Target, 50S ribosomal protein L15e: MLKGEGRSLMLQRLFKWRRQPTVVRVEKPTRIDRARALGYKAKVGVIVVRVRRRKGGLSKPRPSSGRRPKRMGVYGYSPAKGIKQIVEEKAARKYPNMKVLGSYYVGEDGRYKWFEVVLVDPSHPAILNDRDMRRRLGLDAR

Starting binder, a nanobody (VHH): DVQLQASGGGSVQAGGSLRLSCVASQNVDKFFIVGWYRQVPGSQRERVALIVRGGINYAGSVEGRFTISRDNAKNSIYLQMNNLKPEDSAVYYCRAKDSGDYWGQGTQVTVSS

Structure prediction before any mutation:
């Protein structure tokens, strides 16, 4: 259920997040449903980090005059990597012994987009004893 | 593309030892997972011993008896199998996985009582 209080809370979050480092570990997922879909569990060996990415470098404005180039060259402004891949790589660099399970959007302002990345420690017994985690990590033969 | 060549299998009596080797066509240190699986006919392949980027994992049935190791200079993965039991009899496959998933051809291990 989204209410006007949810919008005010988001503005408070963005104020805090702008002052934080590019990659910061968070105690709890901002969007628990999205984190759980990626395999998040509140257990040892599973962490969530928030990653910000500057806007503008990946975006290309649509032409505003109602005329679209026929060639997909304008719409073909695909960066070499998608924004999720970029933020996941930033998280992975800070946590080189952990495996990224995935990421989700949590907010943006005029300058930045923020994502949360779920990471798991694949060497931890609590992870390796978890059948669902073994499947997500590709440890089963099939 | 990566090729894996498994070797070192054979027949031994219970209590014996074998060392399996797996030679890769390129460096094995880049893979997220390298290690050994085994399969008895009619069953699914099962995990035996893995080197995962952050550590080493053994199946409970082999812990304390088997040791996995890696020699990056020789592009090789090894499995030292001690105190072998008849239930260890299987075809052993090495695996290397990152974005791709590569398997060796297998090597037979037979342990007689």
């Amino acid at each position: 259920m989204l209410k006007g209080e949810g919008r005010s809370l988001m503005l408070q979050r963005l104020f805090k997040w702008r002052r934080q480092p590019t990659v910061v570990r968070v105690e709890k997922p901002t969007r628990i449903d999205r984190a759980r879909a990626l395999g998040y569990k509140a257990k040892v060996g599973v962490i969530v980090v928030r990653v910000r990415r500057r806007k503008g470098g990946l975006s290309k404005p649509r032409p505003s005059s109602g005329r679209r180039p026929k060639r997909m060259g304008v719409y073909g402004y695909s960066p070499a990597k998608g924004i999720k891949q970029i933020v996941e790589e930033k998280a992975a660099r800070k946590y080189p012994n952990m495996k990224v399970l995935g990421s989700y959007y949590v907010g943006e302002d005029g300058r930045y987009k923020w994502f949360e990345v779920v990471l798991v420690d694949p060497s931890h017994p609590a992870i390796l004893n978890d059948r669902d985690m073994r499947r997500r990590l590709g440890l089963d033969a099939r | 593309d990566v090729q894996l060549q498994a070797s070192g299998g054979g027949s031994v009596q219970a209590g014996g030892s074998l060392r399996l080797s797996c030679v890769a066509s390129q460096n094995v240190d880049k893979f997220f997972i390298v290690g050994w699986y085994r399969q008895v006919p009619g069953s699914q392949r099962e995990r035996v011993a893995l080197i995962v980027r952050g550590g080493i994992n053994y199946a409970g049935s082999v812990e304390g008896r088997f040791t996995i190791s890696r020699d990056n200079a020789k592009n090789s993965i090894y499995l030292q199998m001690n105190n072998l039991k008849p239930e260890d009899s299987a075809v052993y496959y090495c695996r290397a996985k990152d974005s791709g998933d590569y398997w060796g051809q297998g090597t037979q291990v037979t342990v007689s009582s």

Residues were numbered sequentially along each chain, not by an antibody scheme. The binding site on the target included P122, L128, the strand residue K99 and the stretch from L137 to A141, where a helix gave way to a loop. The nanobody met it with its three CDR loops and part of its framework.

Nothing was measured in a lab: every structure and every outcome was computed. Each variant was made from the best design so far, the incumbent, and compared with it.

## Variant 1: D29L

The binder's D29, in CDR1, had no steady contact with the target. Following D29L, the binder was predicted to bind much more weakly.

The variant had no reliable pose. Contacts did not explain the loss, though swapping a charged residue for a greasy one may have disturbed the loop.

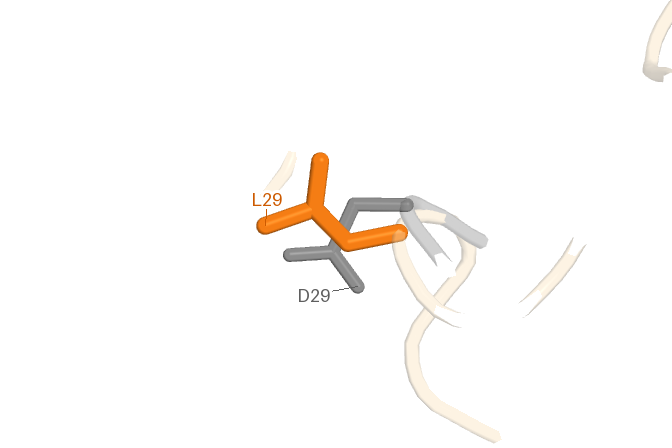
D29L on the incumbent's pose, with the old side chain gray and the new one orange; target residues, blue in these close-ups, were too distant to draw. Dashes in these pictures mark polar contacts in a single prediction; a bond that most other predictions lack is treated as absent in the text.

## Variant 2: K97L

The binder's K97, in CDR3, only grazed the target's G138. Scored against the target, K97L showed a large loss in predicted affinity.

No dependable pose emerged. So faint a contact hardly accounted for this, but branched, nonpolar leucine may have been a poor substitute for a flexible, charged chain.

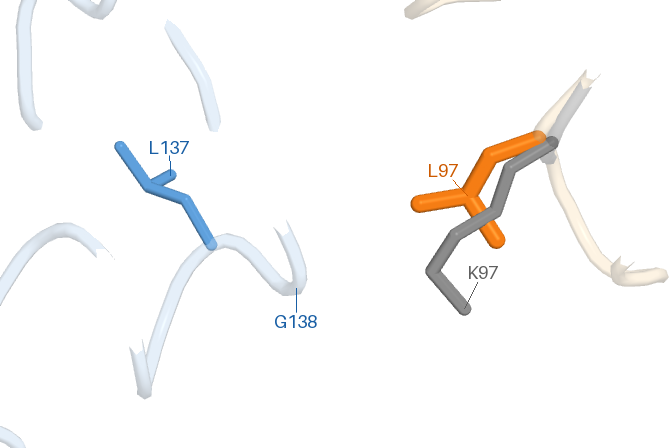
K97L on the incumbent's pose, with target L137 and G138.

## Variant 3: R95K

In CDR3, the binder's R95 hydrogen-bonded to the backbone of the target's G138 and D140. Weaker binding was computed for R95K.

The variant could not be placed with confidence. Lysine kept the positive charge, but its single amine probably could not bridge two backbone sites as arginine's broad guanidinium group did.

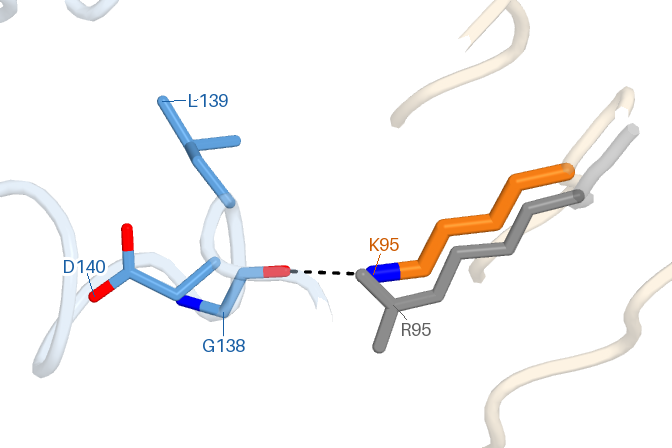
R95K with target G138, L139 and D140.

## Variant 4: L50P

The binder's L50, in CDR2, rested against the target's L139. In the prediction, L50P behaved as a severely compromised binder.

It found no convincing pose. Proline has less reach than leucine, lacks a backbone NH and restricts the chain, so it likely spoiled both the hydrophobic contact and the local fold.

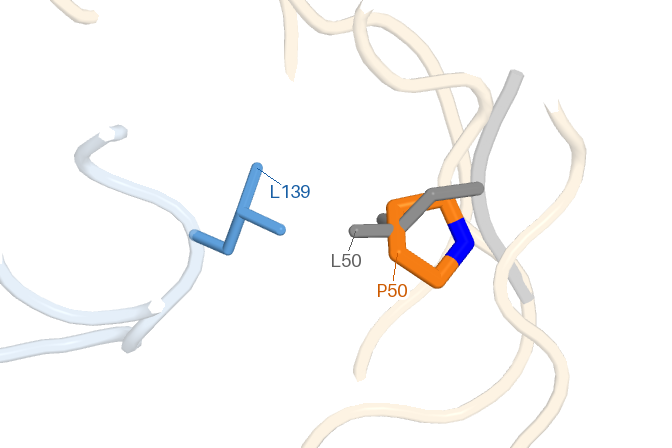
L50P on the incumbent's pose, with target L139.

## Variant 5: G54D

The binder's G54, also in CDR2, lay just within reach of the target's N97 and S123. With G54D, predicted affinity improved over the incumbent, and the edit was carried forward.

D54 merely brushed the target's S123, so no new contact explained the gain. Replacing flexible glycine may have steadied the loop.

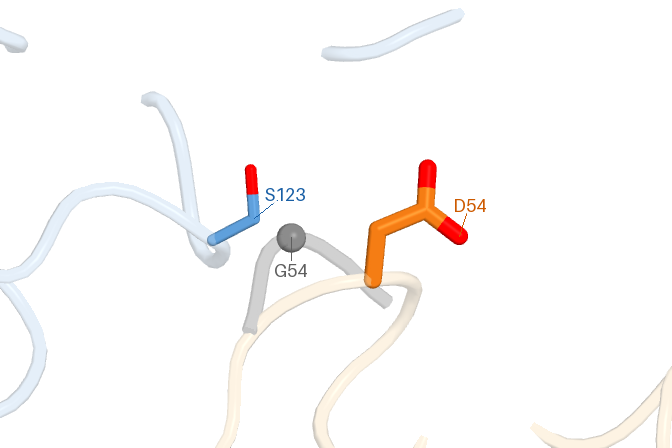
G54D with target S123, the old binder laid onto the new pose.

## Variant 6: F32W

In CDR1, the binder's F32 packed against the target's K99, P122 and L137. Following F32W, the binder was expected to bind more weakly, and the G54D design remained the incumbent.

W32 kept the contacts with target K99 and P122 but lost L137. The larger ring system probably could not settle among all three.

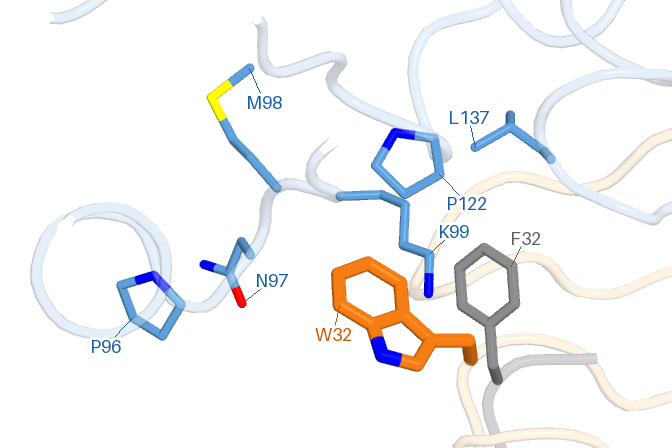
F32W with target residues including K99, P122 and L137.

## Variant 7: R95L

This edit put leucine in place of the binder's R95, which bonded to the target backbone at G138 and D140. R95L registered a large loss in computed affinity.

Its pose was unresolved. Leucine's side chain cannot donate hydrogen bonds, which may explain why it fared even worse than lysine.

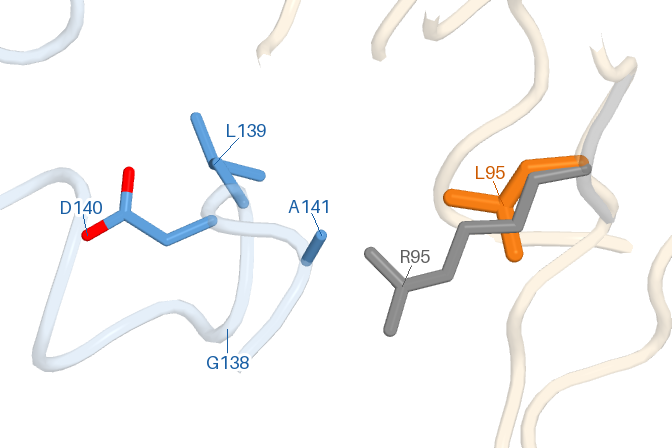
R95L on the incumbent's pose, with target G138 through A141.

## Variant 8: R95Y

Here tyrosine replaced the same binder arginine, the partner of target G138 and D140. Much weaker binding was computed for R95Y.

Again no trustworthy pose appeared. One hydroxyl on a rigid, uncharged ring was evidently no match for arginine's several donors on a flexible stem.

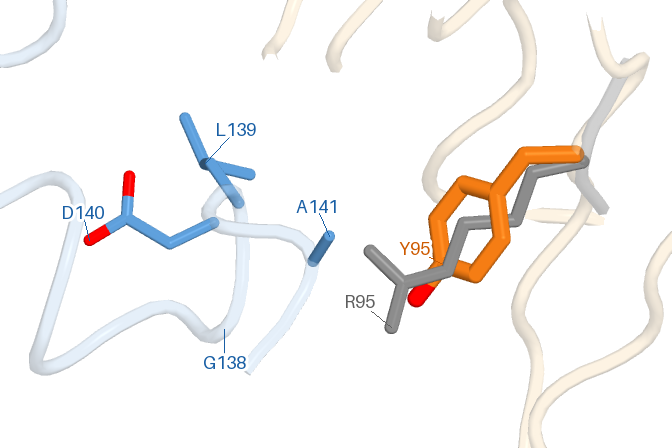
R95Y on the incumbent's pose, with target G138 through A141.

## Variant 9: F32R

Arginine took the place of the binder's F32, whose ring lay against target K99, P122 and L137. As modelled, F32R was a far poorer binder than the incumbent.

The complex was too uncertain to read. The edit presumably gave up nonpolar packing while bringing a positive charge close to the target's K99.

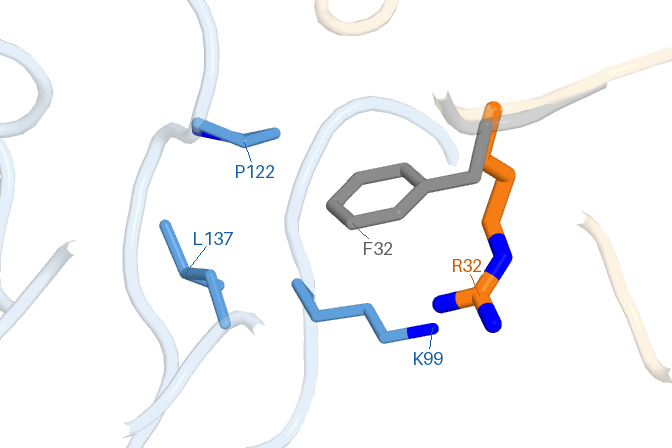
F32R on the incumbent's pose, with target K99, P122 and L137.

## Variant 10: I33V

The binder's I33, in CDR1, packed against the target's L139. Predicted affinity rose with I33V, and the design carrying both G54D and I33V became the incumbent.

V33 still touched target L139. Elsewhere, binder N57 gained a hydrogen bond to target N129 and binder K97 packed against target G138, while binder R53 lost its packing on target P122. Removing one methyl group may have let the surfaces settle into a better fit.

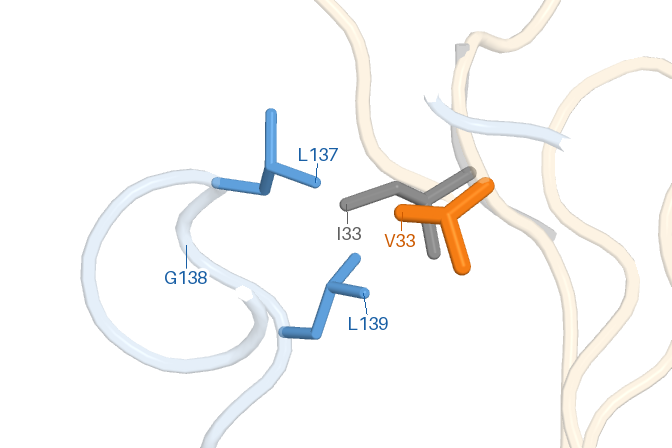
I33V with target L137, G138 and L139.

## Variant 11: F32D

Aspartate was tried in place of the binder's F32, which contacted target K99, P122 and L137. Following F32D, the binder was predicted to bind far more weakly.

No firm pose was found. Any attraction to the target's K99 apparently could not repay the loss of the ring and the cost of a carboxylate on a nonpolar patch.

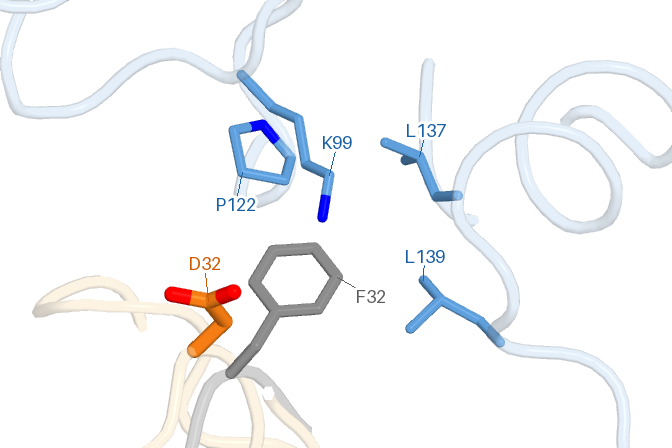
F32D with target K99, P122, L137 and L139.

## Variant 12: N57Y

The binder's N57, in CDR2, packed on the target's L128 and hydrogen-bonded to its backbone and to N129. Scored against the target, N57Y suffered a large loss in predicted affinity.

Y57 gave up those contacts and leaned on target R134. Binder Q44 reached target R142, and binder R47 gained packing on target L139 and a salt bridge to D140, but binder F32 left target L137. The bulky ring seemed to have shifted the interface, with the new contacts failing to replace the old.

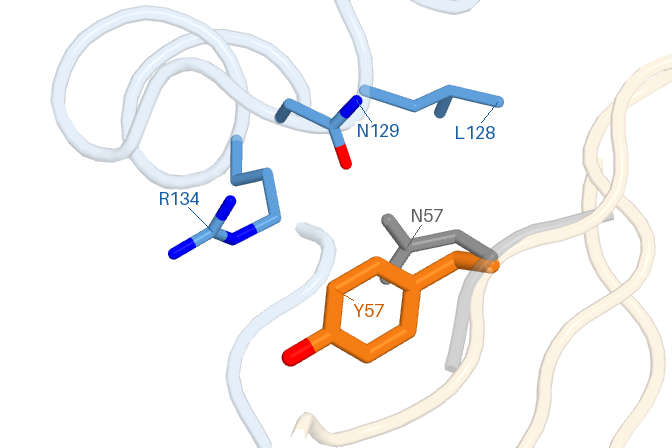
N57Y with target L128, N129 and R134.

## Variant 13: R53N

In CDR2, the binder's R53 lightly touched target P96, N97, K99, P122 and S123. Weaker binding was computed for R53N.

N53 skimmed only target N97, P122 and S123. The contacts were too faint to settle the cause, but a short polar side chain may have covered this surface less well.

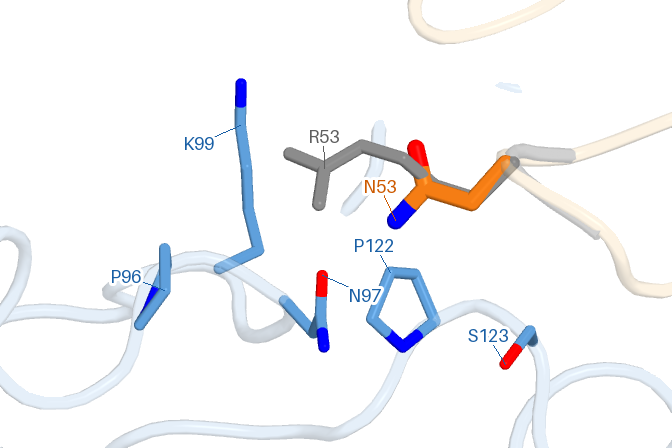
R53N with target P96, N97, K99, P122 and S123.

## Variant 14: L50I

Isoleucine replaced the binder's L50, a packing partner of target L139. In the prediction, L50I behaved as roughly the incumbent's equal, and it was not adopted.

I50 preserved that packing. Target D140 gained a contact with binder Y37 and a salt bridge with binder R47, but its backbone lost the hydrogen bond from binder R95. Unlike proline, a similarly sized aliphatic residue seemed to serve here.

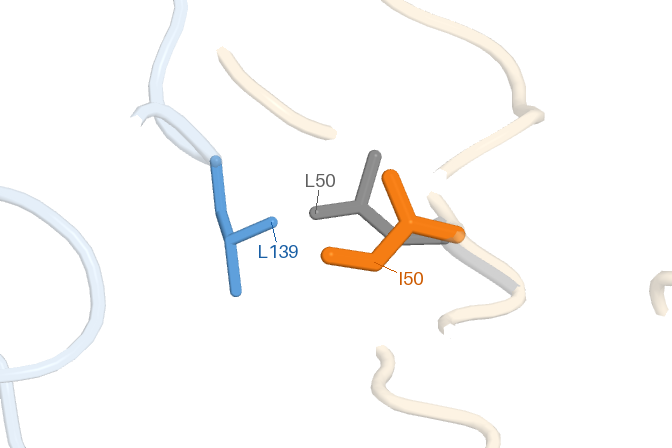
L50I with target L139.

## Variant 15: F32I

This edit exchanged the binder's F32, set against target K99, P122 and L137, for isoleucine. Predicted affinity for F32I fell far below the incumbent's.

No credible pose resulted. Hydrophobicity alone was apparently insufficient: tryptophan had lost less than any nonaromatic replacement, suggesting that the patch suited a flat ring, ideally of phenylalanine's size.

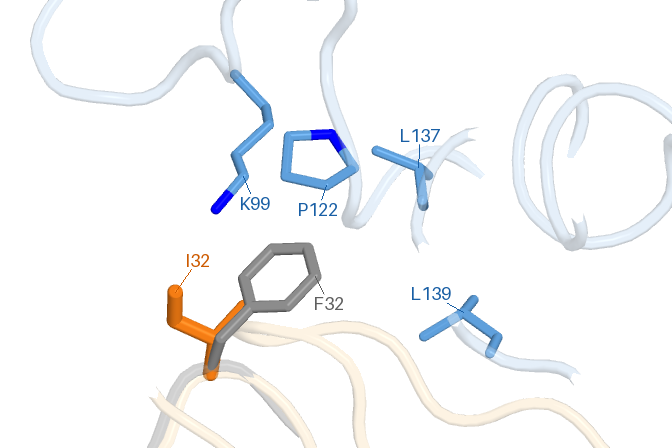
F32I on the incumbent's pose, with target K99, P122, L137 and L139.

## Variant 16: D54S

The binder's D54 made only a glancing contact with the target's S123. Following D54S, the binder was expected to bind about as strongly as before, and the incumbent kept D54.

S54 hydrogen-bonded to target S123 through both side chain and backbone, and binder V52 added a backbone bond to it. These brought no clear benefit, perhaps because exposed hydrogen bonds compete with water. The tie also suggested that the earlier gain over glycine did not require a negative charge.

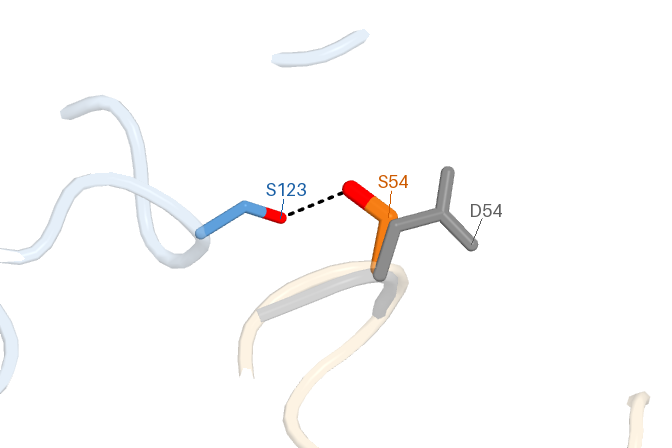
D54S with target S123.

## Variant 17: R53M

Methionine replaced the binder's R53, with its light contacts to target P96, N97, K99, P122 and S123. R53M showed essentially no change in computed affinity and was not carried forward.

M53 packed against target N97, M98 and P122, while binder F32 lost its contact with P122, a trade that may have cancelled out. Taken with the asparagine result, this suggested that length mattered more than charge here.

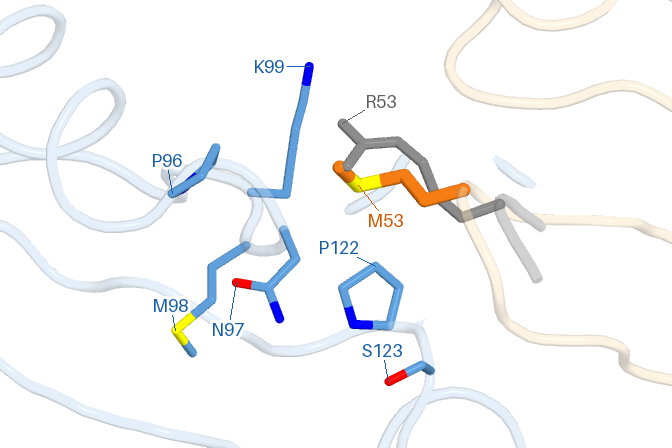
R53M with target residues including N97, M98 and P122.

## The final design

The best design carried G54D and I33V. It was predicted to bind far better than the starting nanobody, although its modelled interface was only moderately confident.

Final sequence: DVQLQASGGGSVQAGGSLRLSCVASQNVDKFFVVGWYRQVPGSQRERVALIVRDGINYAGSVEGRFTISRDNAKNSIYLQMNNLKPEDSAVYYCRAKDSGDYWGQGTQVTVSS

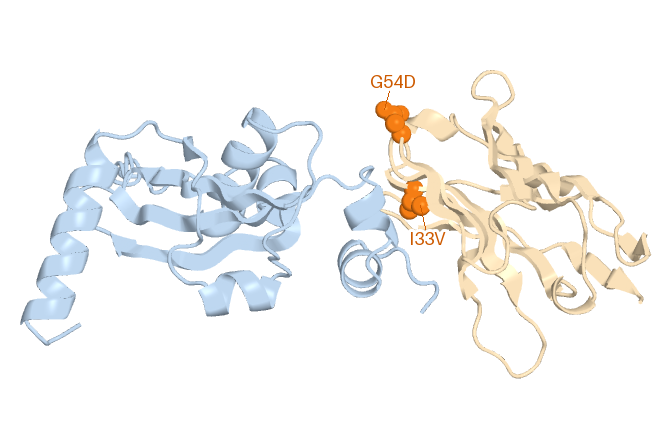
The final complex, with the target pale blue, the binder pale orange and the side chains changed from the start as orange spheres.

## What the target favored

The predictions favored a binder that combined nonpolar packing with hydrogen bonds to the target's backbone. Binder position 32 needed phenylalanine against target K99, P122 and L137. Target L139 suited aliphatic partners, with valine preferred to isoleucine at binder position 33 and either leucine or isoleucine at 50. Arginine at binder position 95 bridged the backbone of target G138 and D140, while asparagine at 57 engaged target L128 and N129. The binder's Y37, R45, R47, V52 and W103 also made contacts but were never varied.

At the edge of the interface, the predictions favored a long side chain at binder position 53, either arginine or methionine, and a small polar one at 54, either aspartate or serine. They argued against proline at 50, a bulky ring at 57, any tested replacement of F32 or R95, and leucine at 29 or 97, where even residues with little target contact proved costly to change.